# Mutating a nanobody against an antirestriction protein

The target was an antirestriction protein, or possibly one domain of it.

Target sequence: MKQTFGQVFNTHPLLETHFYNMADRVSGGDYKGGSWNDSEPSEGVLYAKLNSPQEKIKATNPAAYVETEVSTDAFSIVVNLYFWSDLSFQLTGELKELAIKRFHALRDWAVNEHPDAGDIYQLTD

Starting nanobody, numbered sequentially along the chain: QVQLVESGGGLVQAGDSLRLSCAASGRTSYIYVTAWFRQAPGKEREFVAAIRISRGTTYYADSVRGRFTISKDNAKNTVNLRMNSLKSEDTAIYYCAASIAPPLGPLGSESMYHYWGQGTQVTVSS

The structures and all effects on binding described here are a prediction model's estimates, presumably reasonable but not measured.

## Trial 1: Tyr30Thr

The first mutation shortened Tyr30, in the binder's CDR1, which lay against target His104 and hydrogen-bonded to target Asp108. Predicted affinity fell sharply, and the starting sequence remained the working design. Threonine still met His104 but made no bond to Asp108. Its short side chain probably could not replace the reach and broad surface of tyrosine.

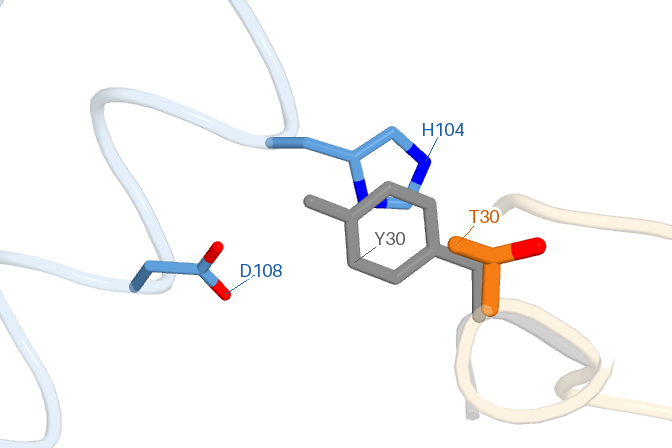
Tyr30Thr beside target His104 and Asp108, with the old side chain in gray, the new one in orange and target residues in blue. The close-ups each come from a single predicted structure, whose polar contacts are dashed; a bond that most other predictions lack is treated as absent in the text.

## Trial 2: Tyr30His, Pro102Val, Leu104Tyr and Tyr113Leu

This trial combined Tyr30His with three CDR3 mutations. Binder Pro102 rested on target Phe103, with a backbone hydrogen bond to Ser85. Binder Leu104 contacted target Met22, Tyr82 and Asp86 and bonded through its backbone to Arg25, while binder Tyr113 only grazed target Phe89.

The set was predicted to destabilize the complex and was dropped. His30 lacked the bond to target Asp108, although Val102 added contact with target Thr124 and Tyr104 bonded to target Thr60 and the Arg25 backbone. New contacts evidently did not guarantee a gain, but no single mutation could be blamed.

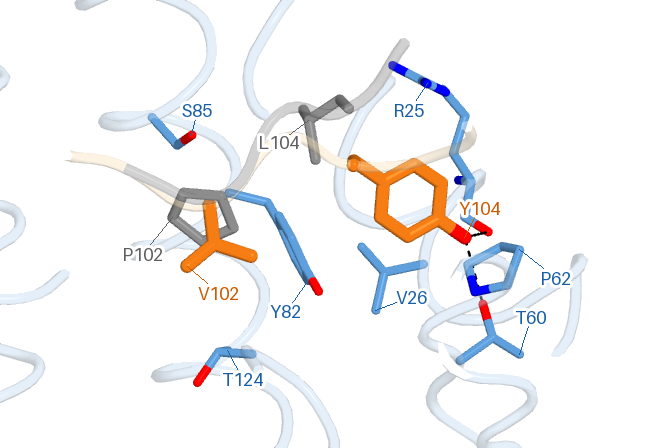
Leu104Tyr and Pro102Val with target Arg25, Val26, Thr60, Pro62, Tyr82, Ser85 and Thr124.

## Trial 3: Ala101Phe

Ala101, in the binder's CDR3, sat against target Ser85 and Phe89 and was replaced with phenylalanine. The mutation was predicted to be very harmful and was discarded. The model could no longer place the nanobody with confidence. Most likely, a space that suited a methyl group had no room for a ring.

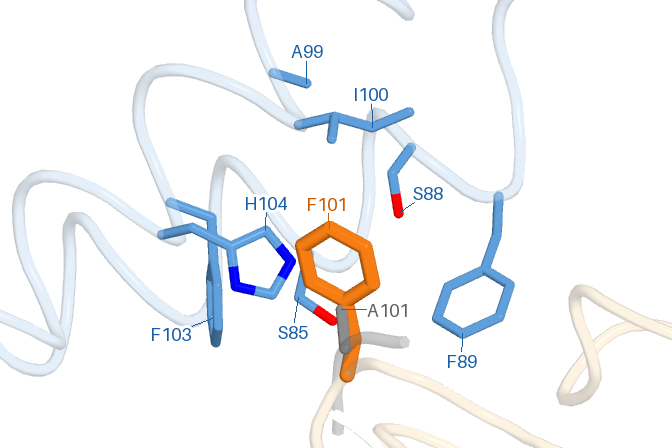
Ala101Phe among target Ser85, Ser88, Phe89, Ala99, Ile100, Phe103 and His104.

## Trial 4: Ser111Gly

Ser111, further along the binder's CDR3, merely brushed target Phe89. Replacing it with glycine was predicted to be harmless but no help, so serine stayed. Glycine made the same marginal contact, suggesting that the serine side chain contributed little.

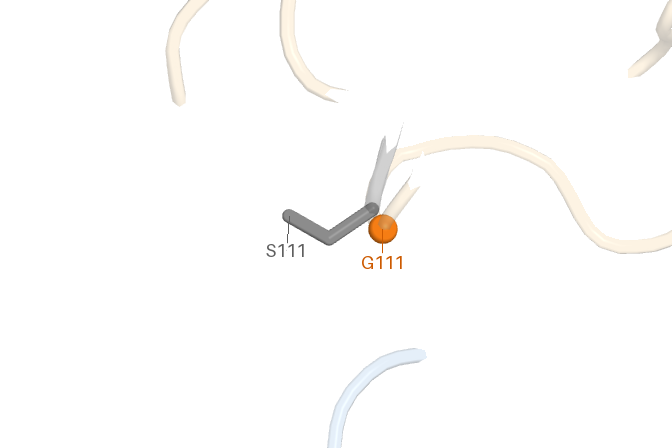
Ser111Gly, with no target residue near enough to be drawn.

## Trial 5: Tyr59Phe

This mutation removed the hydroxyl from Tyr59, a binder CDR2 residue in faint contact with target Ala63. Predicted binding was weaker, and tyrosine was retained. Phe59 had no consistent contact with the target, though losing so light a touch hardly explains the result.

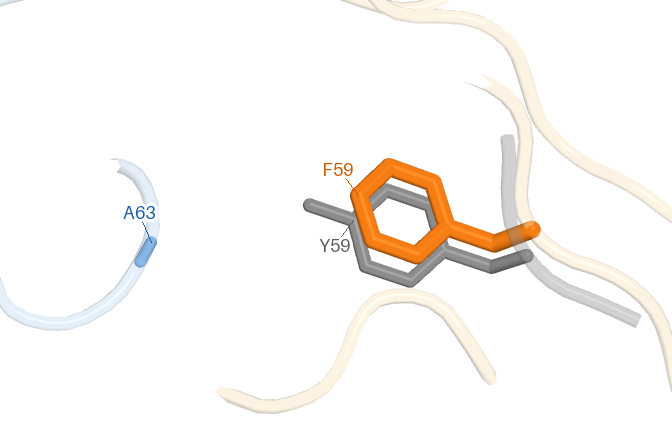
Tyr59Phe near target Ala63.

## Trial 6: Pro102Tyr

Binder Pro102, with its contact to target Phe103 and backbone bond to Ser85, was changed to tyrosine. Predicted affinity rose, and this became the working design.

Tyr102 kept both interactions, extended to target Asn61, Thr124 and Asp125, and hydrogen-bonded to Asn61 and the Asp125 backbone. Binder Arg55 also gained a bond to that backbone. The new residue probably occupied space that proline had left unused near the target's C terminus. The gain came even though binder Tyr30 lost its bond to target Asp108, so that bond was apparently dispensable.

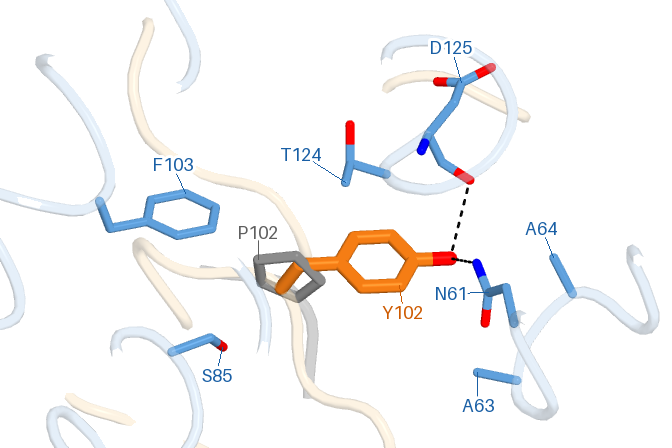
Pro102Tyr with target Asn61, Ala63, Ala64, Ser85, Phe103, Thr124 and Asp125.

## Trial 7: Tyr32His, Tyr102Phe, Leu104Tyr and Tyr113Phe

In the binder's CDR1, Tyr32 lay against target Phe103 and Arg107 and hydrogen-bonded to the latter. It was mutated along with the newly placed Tyr102, Leu104 (against target Tyr82) and Tyr113 (at the edge of target Phe89). Together the four were predicted to destabilize the complex severely, and none was kept.

His32 retained the packing without the hydrogen bond, and Phe102 held on only to target Ser85 and Thr124. Tyr104 again reached target Arg25 and Thr60, while binder Arg55 lost bonds to the backbone of target Gln122 and Asp125. The cost could not be divided among the mutations.

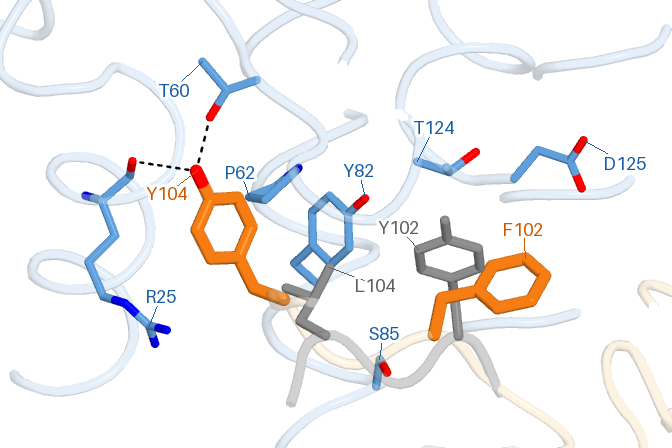
Tyr102Phe and Leu104Tyr with target Arg25, Thr60, Pro62, Tyr82, Ser85, Thr124 and Asp125.

## Trial 8: Tyr32Phe

Here binder Tyr32 lost only its hydroxyl, a potential partner for target Arg107. The mutation was predicted to stabilize the complex and was carried forward. Phe32 still packed against target Phe103 and Arg107, now without a hydrogen bond. The ring therefore seemed to be the useful part, and the hydroxyl may have cost more to remove from water than its bond repaid.

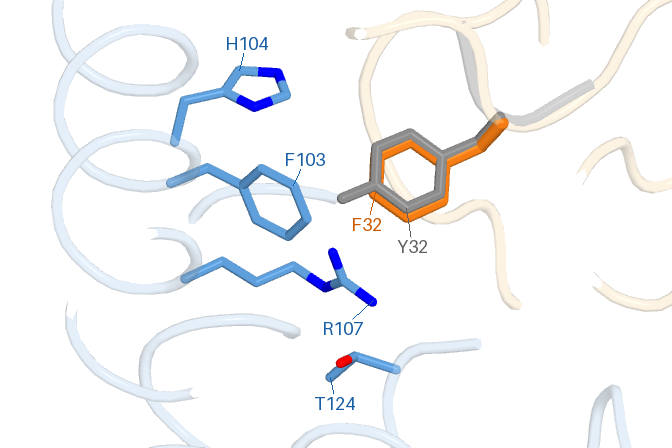
Tyr32Phe beside target Phe103, His104, Arg107 and Thr124.

## Trial 9: Tyr102Phe

The same substitution was made at binder Tyr102, which hydrogen-bonded to target Asn61 and the Asp125 backbone. Predicted affinity was essentially unchanged, and the working design kept tyrosine. Phe102 gave up those bonds but settled against target Leu81, Tyr82, Ser85, Phe103 and Thr124, preserving the backbone bond to Ser85. Extra packing plausibly made up for the lost polar contacts.

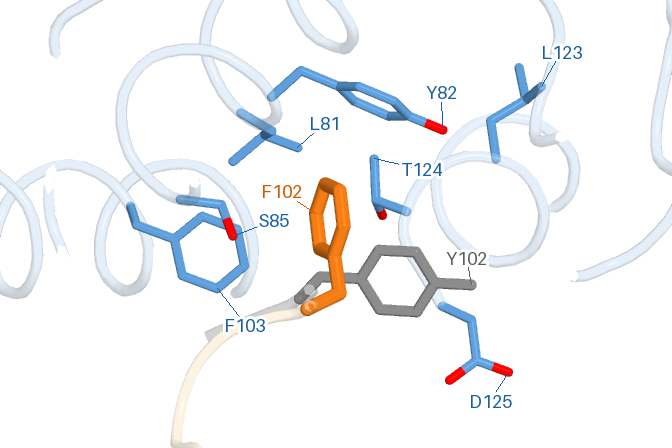
Tyr102Phe among target Leu81, Tyr82, Ser85, Phe103, Leu123, Thr124 and Asp125.

## Trial 10: Ser99Gly, Tyr102Thr, Pro106Gln and Ser111Met

All four mutations lay in the binder's CDR3. Ser99 rested on target Phe89, Tyr102 stretched from target Ser85 to Asp125, Pro106 had no regular partner, and Ser111 skimmed Phe89. Predicted binding was stronger, and all four entered the working design.

Thr102 kept the backbone bond to target Ser85, packed against Tyr82, Phe103 and Thr124, and bonded to the Thr124 backbone. Gly99 and Gln106 made no lasting target contact, and Met111 only brushed target Phe89 and Gln90. Binder Phe32 gained contact with target Asp125, and binder Arg52 bonded to its backbone as binder Arg55 let go. Position 102 clearly did not require a ring. The loop may have seated differently, but the credit belonged to the set as a whole.

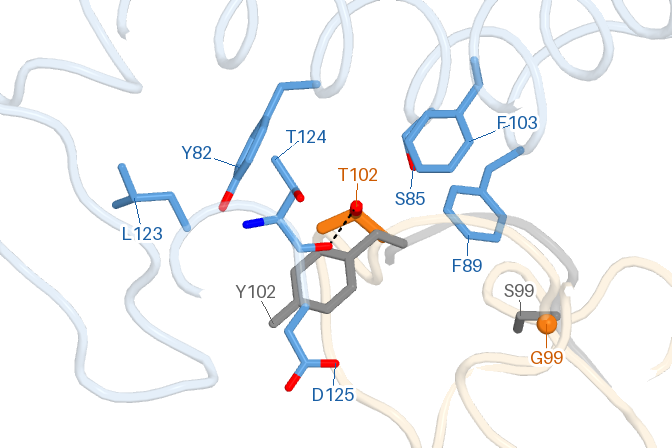
Tyr102Thr and Ser99Gly with target Tyr82, Ser85, Phe89, Phe103, Leu123, Thr124 and Asp125.

## Trial 11: Met111Leu

Binder Met111, lightly touching target Phe89 and Gln90, was exchanged for leucine. The exchange was predicted to be neutral, so methionine remained. Leu111 grazed only Phe89, and binder Arg55 picked up a bond to target Gln122. As with glycine earlier, this peripheral position seemed indifferent to its side chain.

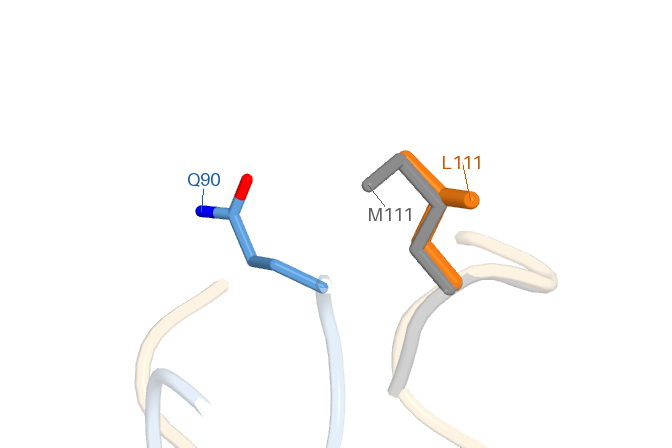
Met111Leu near target Gln90.

## Trial 12: Phe32Thr

Threonine replaced binder Phe32, whose ring contacted target Phe103, Arg107 and Asp125. Predicted affinity fell steeply, and phenylalanine stayed. Thr32 had no persistent target contact, and binder Arg52 lost its bond to the Asp125 backbone. A small polar side chain was probably unable to span the surface that the ring had covered.

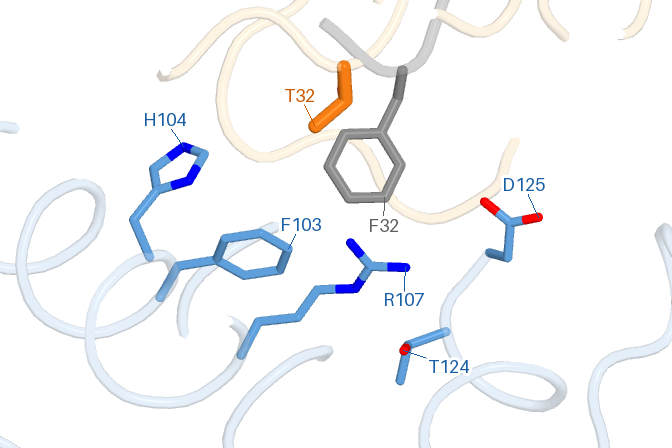
Phe32Thr with target Phe103, His104, Arg107, Thr124 and Asp125.

## Trial 13: Tyr30Val, Phe32Arg, Ser54Asp and Ile100Val

This trial altered all three binder loops. Tyr30 lay on target His104, Phe32 on target Phe103, Arg107 and Asp125, and Ser54 hydrogen-bonded to Asp125. The binder's Ile100 packed against the target's own Ile100, with a backbone bond to target His104. The combination was predicted to be highly harmful and was set aside.

Both valines kept the earlier contacts. Arg32 traded the ring's packing for a hydrogen bond to target His104 and a salt bridge to Asp108. Asp54 lost the bond to target Asp125, as might be expected between like charges. Either change could have hurt, but neither was tested alone.

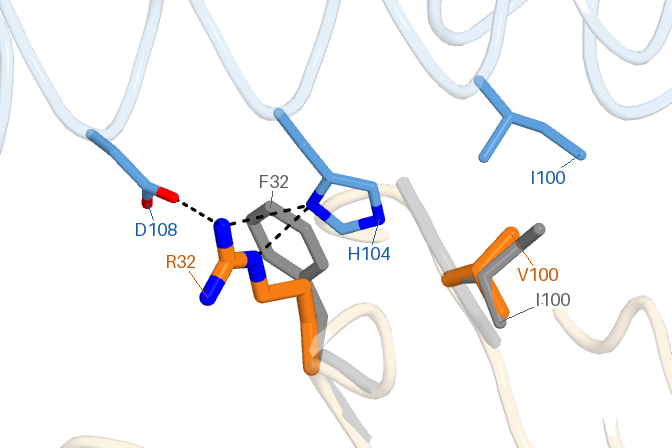
Phe32Arg and Ile100Val with target Ile100, His104 and Asp108, the old binder superimposed on the new pose.

## Trial 14: Arg52Ile

Arg52, in the binder's CDR2, hydrogen-bonded to the backbone of target Ala63 and Asp125. With isoleucine in its place, predicted binding was much weaker, so arginine was kept. Ile52 scarcely reached Asp125 and had no side-chain donor to offer. A long, positively charged residue probably suited these backbone oxygens and the acidic end of the target chain.

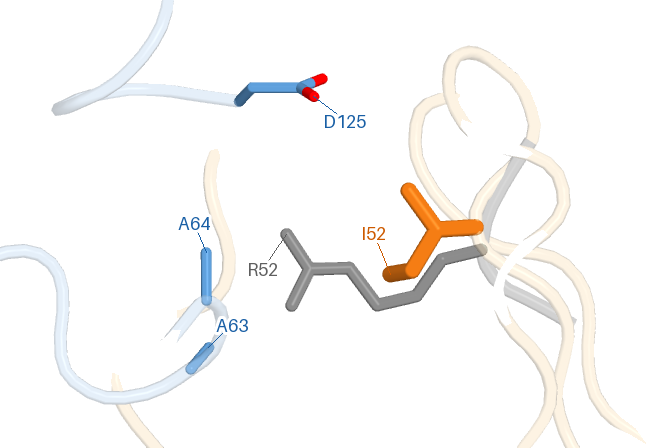
Arg52Ile beside target Ala63, Ala64 and Asp125.

## Trial 15: Tyr30Ser, Phe32Leu, Thr102Val and Leu104Trp

The binder's Tyr30 and Phe32, centered on target His104 and Phe103 respectively, were both made smaller. Also mutated were binder Thr102, bonded to the target Thr124 backbone, and Leu104, which lay against target Tyr82, Ser85 and Asp86. The set was predicted to destabilize the complex greatly and was not adopted.

Ser30 and Leu32 made only glancing contacts, and Val102 lost the Thr124 bond. Trp104 bonded to target Asp86 and touched Phe89, but gave up Tyr82 and the backbone bond to Arg25. The loss of both CDR1 rings was a plausible cause, though not separable from the rest.

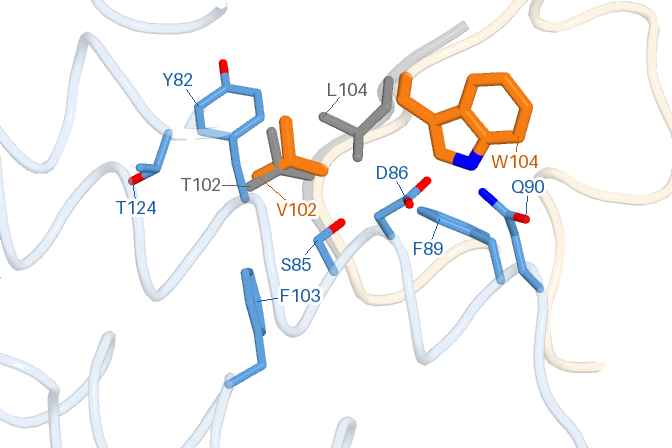
Thr102Val and Leu104Trp with target Tyr82, Ser85, Asp86, Phe89, Gln90, Phe103 and Thr124.

## Trial 16: His114Arg

His114, late in the binder's CDR3, packed against target Ser88 and Phe89 and hydrogen-bonded to Ser88. Arginine there was predicted to be strongly harmful, and histidine stayed. The model found no reliable arrangement for the complex, leaving no contacts to interpret. A long, charged side chain may have fitted poorly where a compact ring had been.

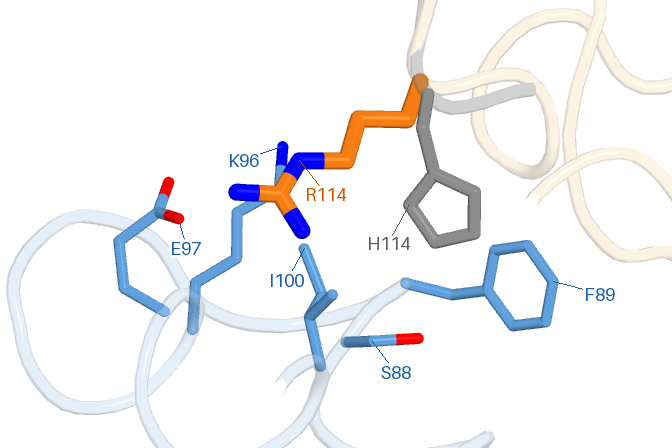
His114Arg superimposed on the earlier design's pose, with target Ser88, Phe89, Lys96, Glu97 and Ile100.

## Trial 17: His114Tyr

Tyrosine was then tried in place of binder His114, against target Ser88 and Phe89. Predicted affinity fell a long way, and the working design stood. Tyr114 left both partners for target Lys96 and Ile100, and binder Arg52 lost its bond to the target Asp125 backbone. With the arginine result, this suggested that histidine's size and hydrogen-bond geometry mattered more than aromaticity alone.

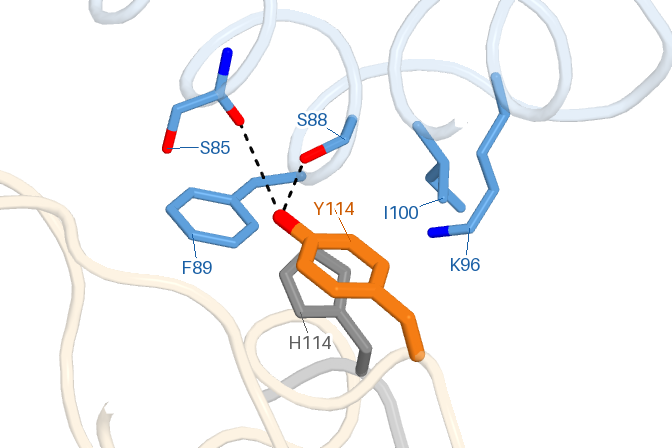
His114Tyr among target Ser85, Ser88, Phe89, Lys96 and Ile100.

## The final design

The best design came from trial 10 and differed from the start by Tyr32Phe, Ser99Gly, Pro102Thr, Pro106Gln and Ser111Met. Its predicted binding was much stronger than the starting nanobody's, and its interface was modelled with confidence.

Final sequence: QVQLVESGGGLVQAGDSLRLSCAASGRTSYIFVTAWFRQAPGKEREFVAAIRISRGTTYYADSVRGRFTISKDNAKNTVNLRMNSLKSEDTAIYYCAAGIATPLGQLGSEMMYHYWGQGTQVTVSS

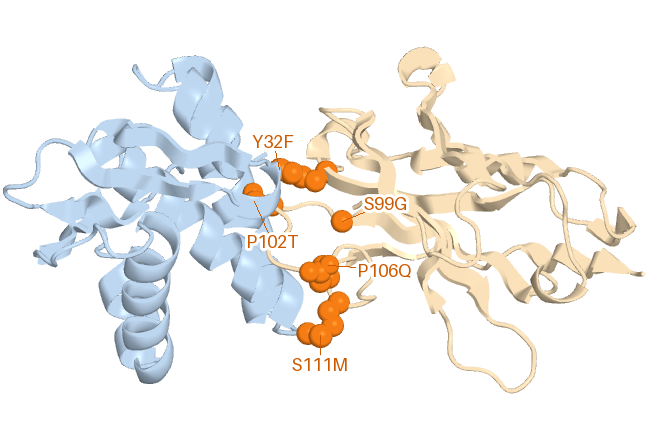
The final complex, with the target in pale blue, the binder in pale orange and side chains that differ from the start as orange spheres.

## What this target wants from a binder

The predictions favored two aromatic rings in CDR1: Tyr30 against target His104, and Phe32 against target Phe103 and Arg107. In CDR2 they favored Arg52, bonding to the backbone of target Ala63 and Asp125, and Tyr59, for unclear reasons. Binder Ser54 also bonded to Asp125.

In CDR3 they favored a small Ala101 against target Ser85 and Phe89, and His114 at target Ser88. Binder position 102 accepted tyrosine, phenylalanine or, alongside other changes, threonine, each keeping the backbone bond to target Ser85 while reaching Thr124. Binder Ile100 and Leu104 supplied hydrophobic packing and backbone bonds but were never varied alone. Position 111 was tolerant.

The predictions argued against shrinking the CDR1 rings, putting bulk at 101, removing the polar arm of Arg52, or enlarging His114. New hydrogen bonds and salt bridges did not rescue designs that gave up established contacts.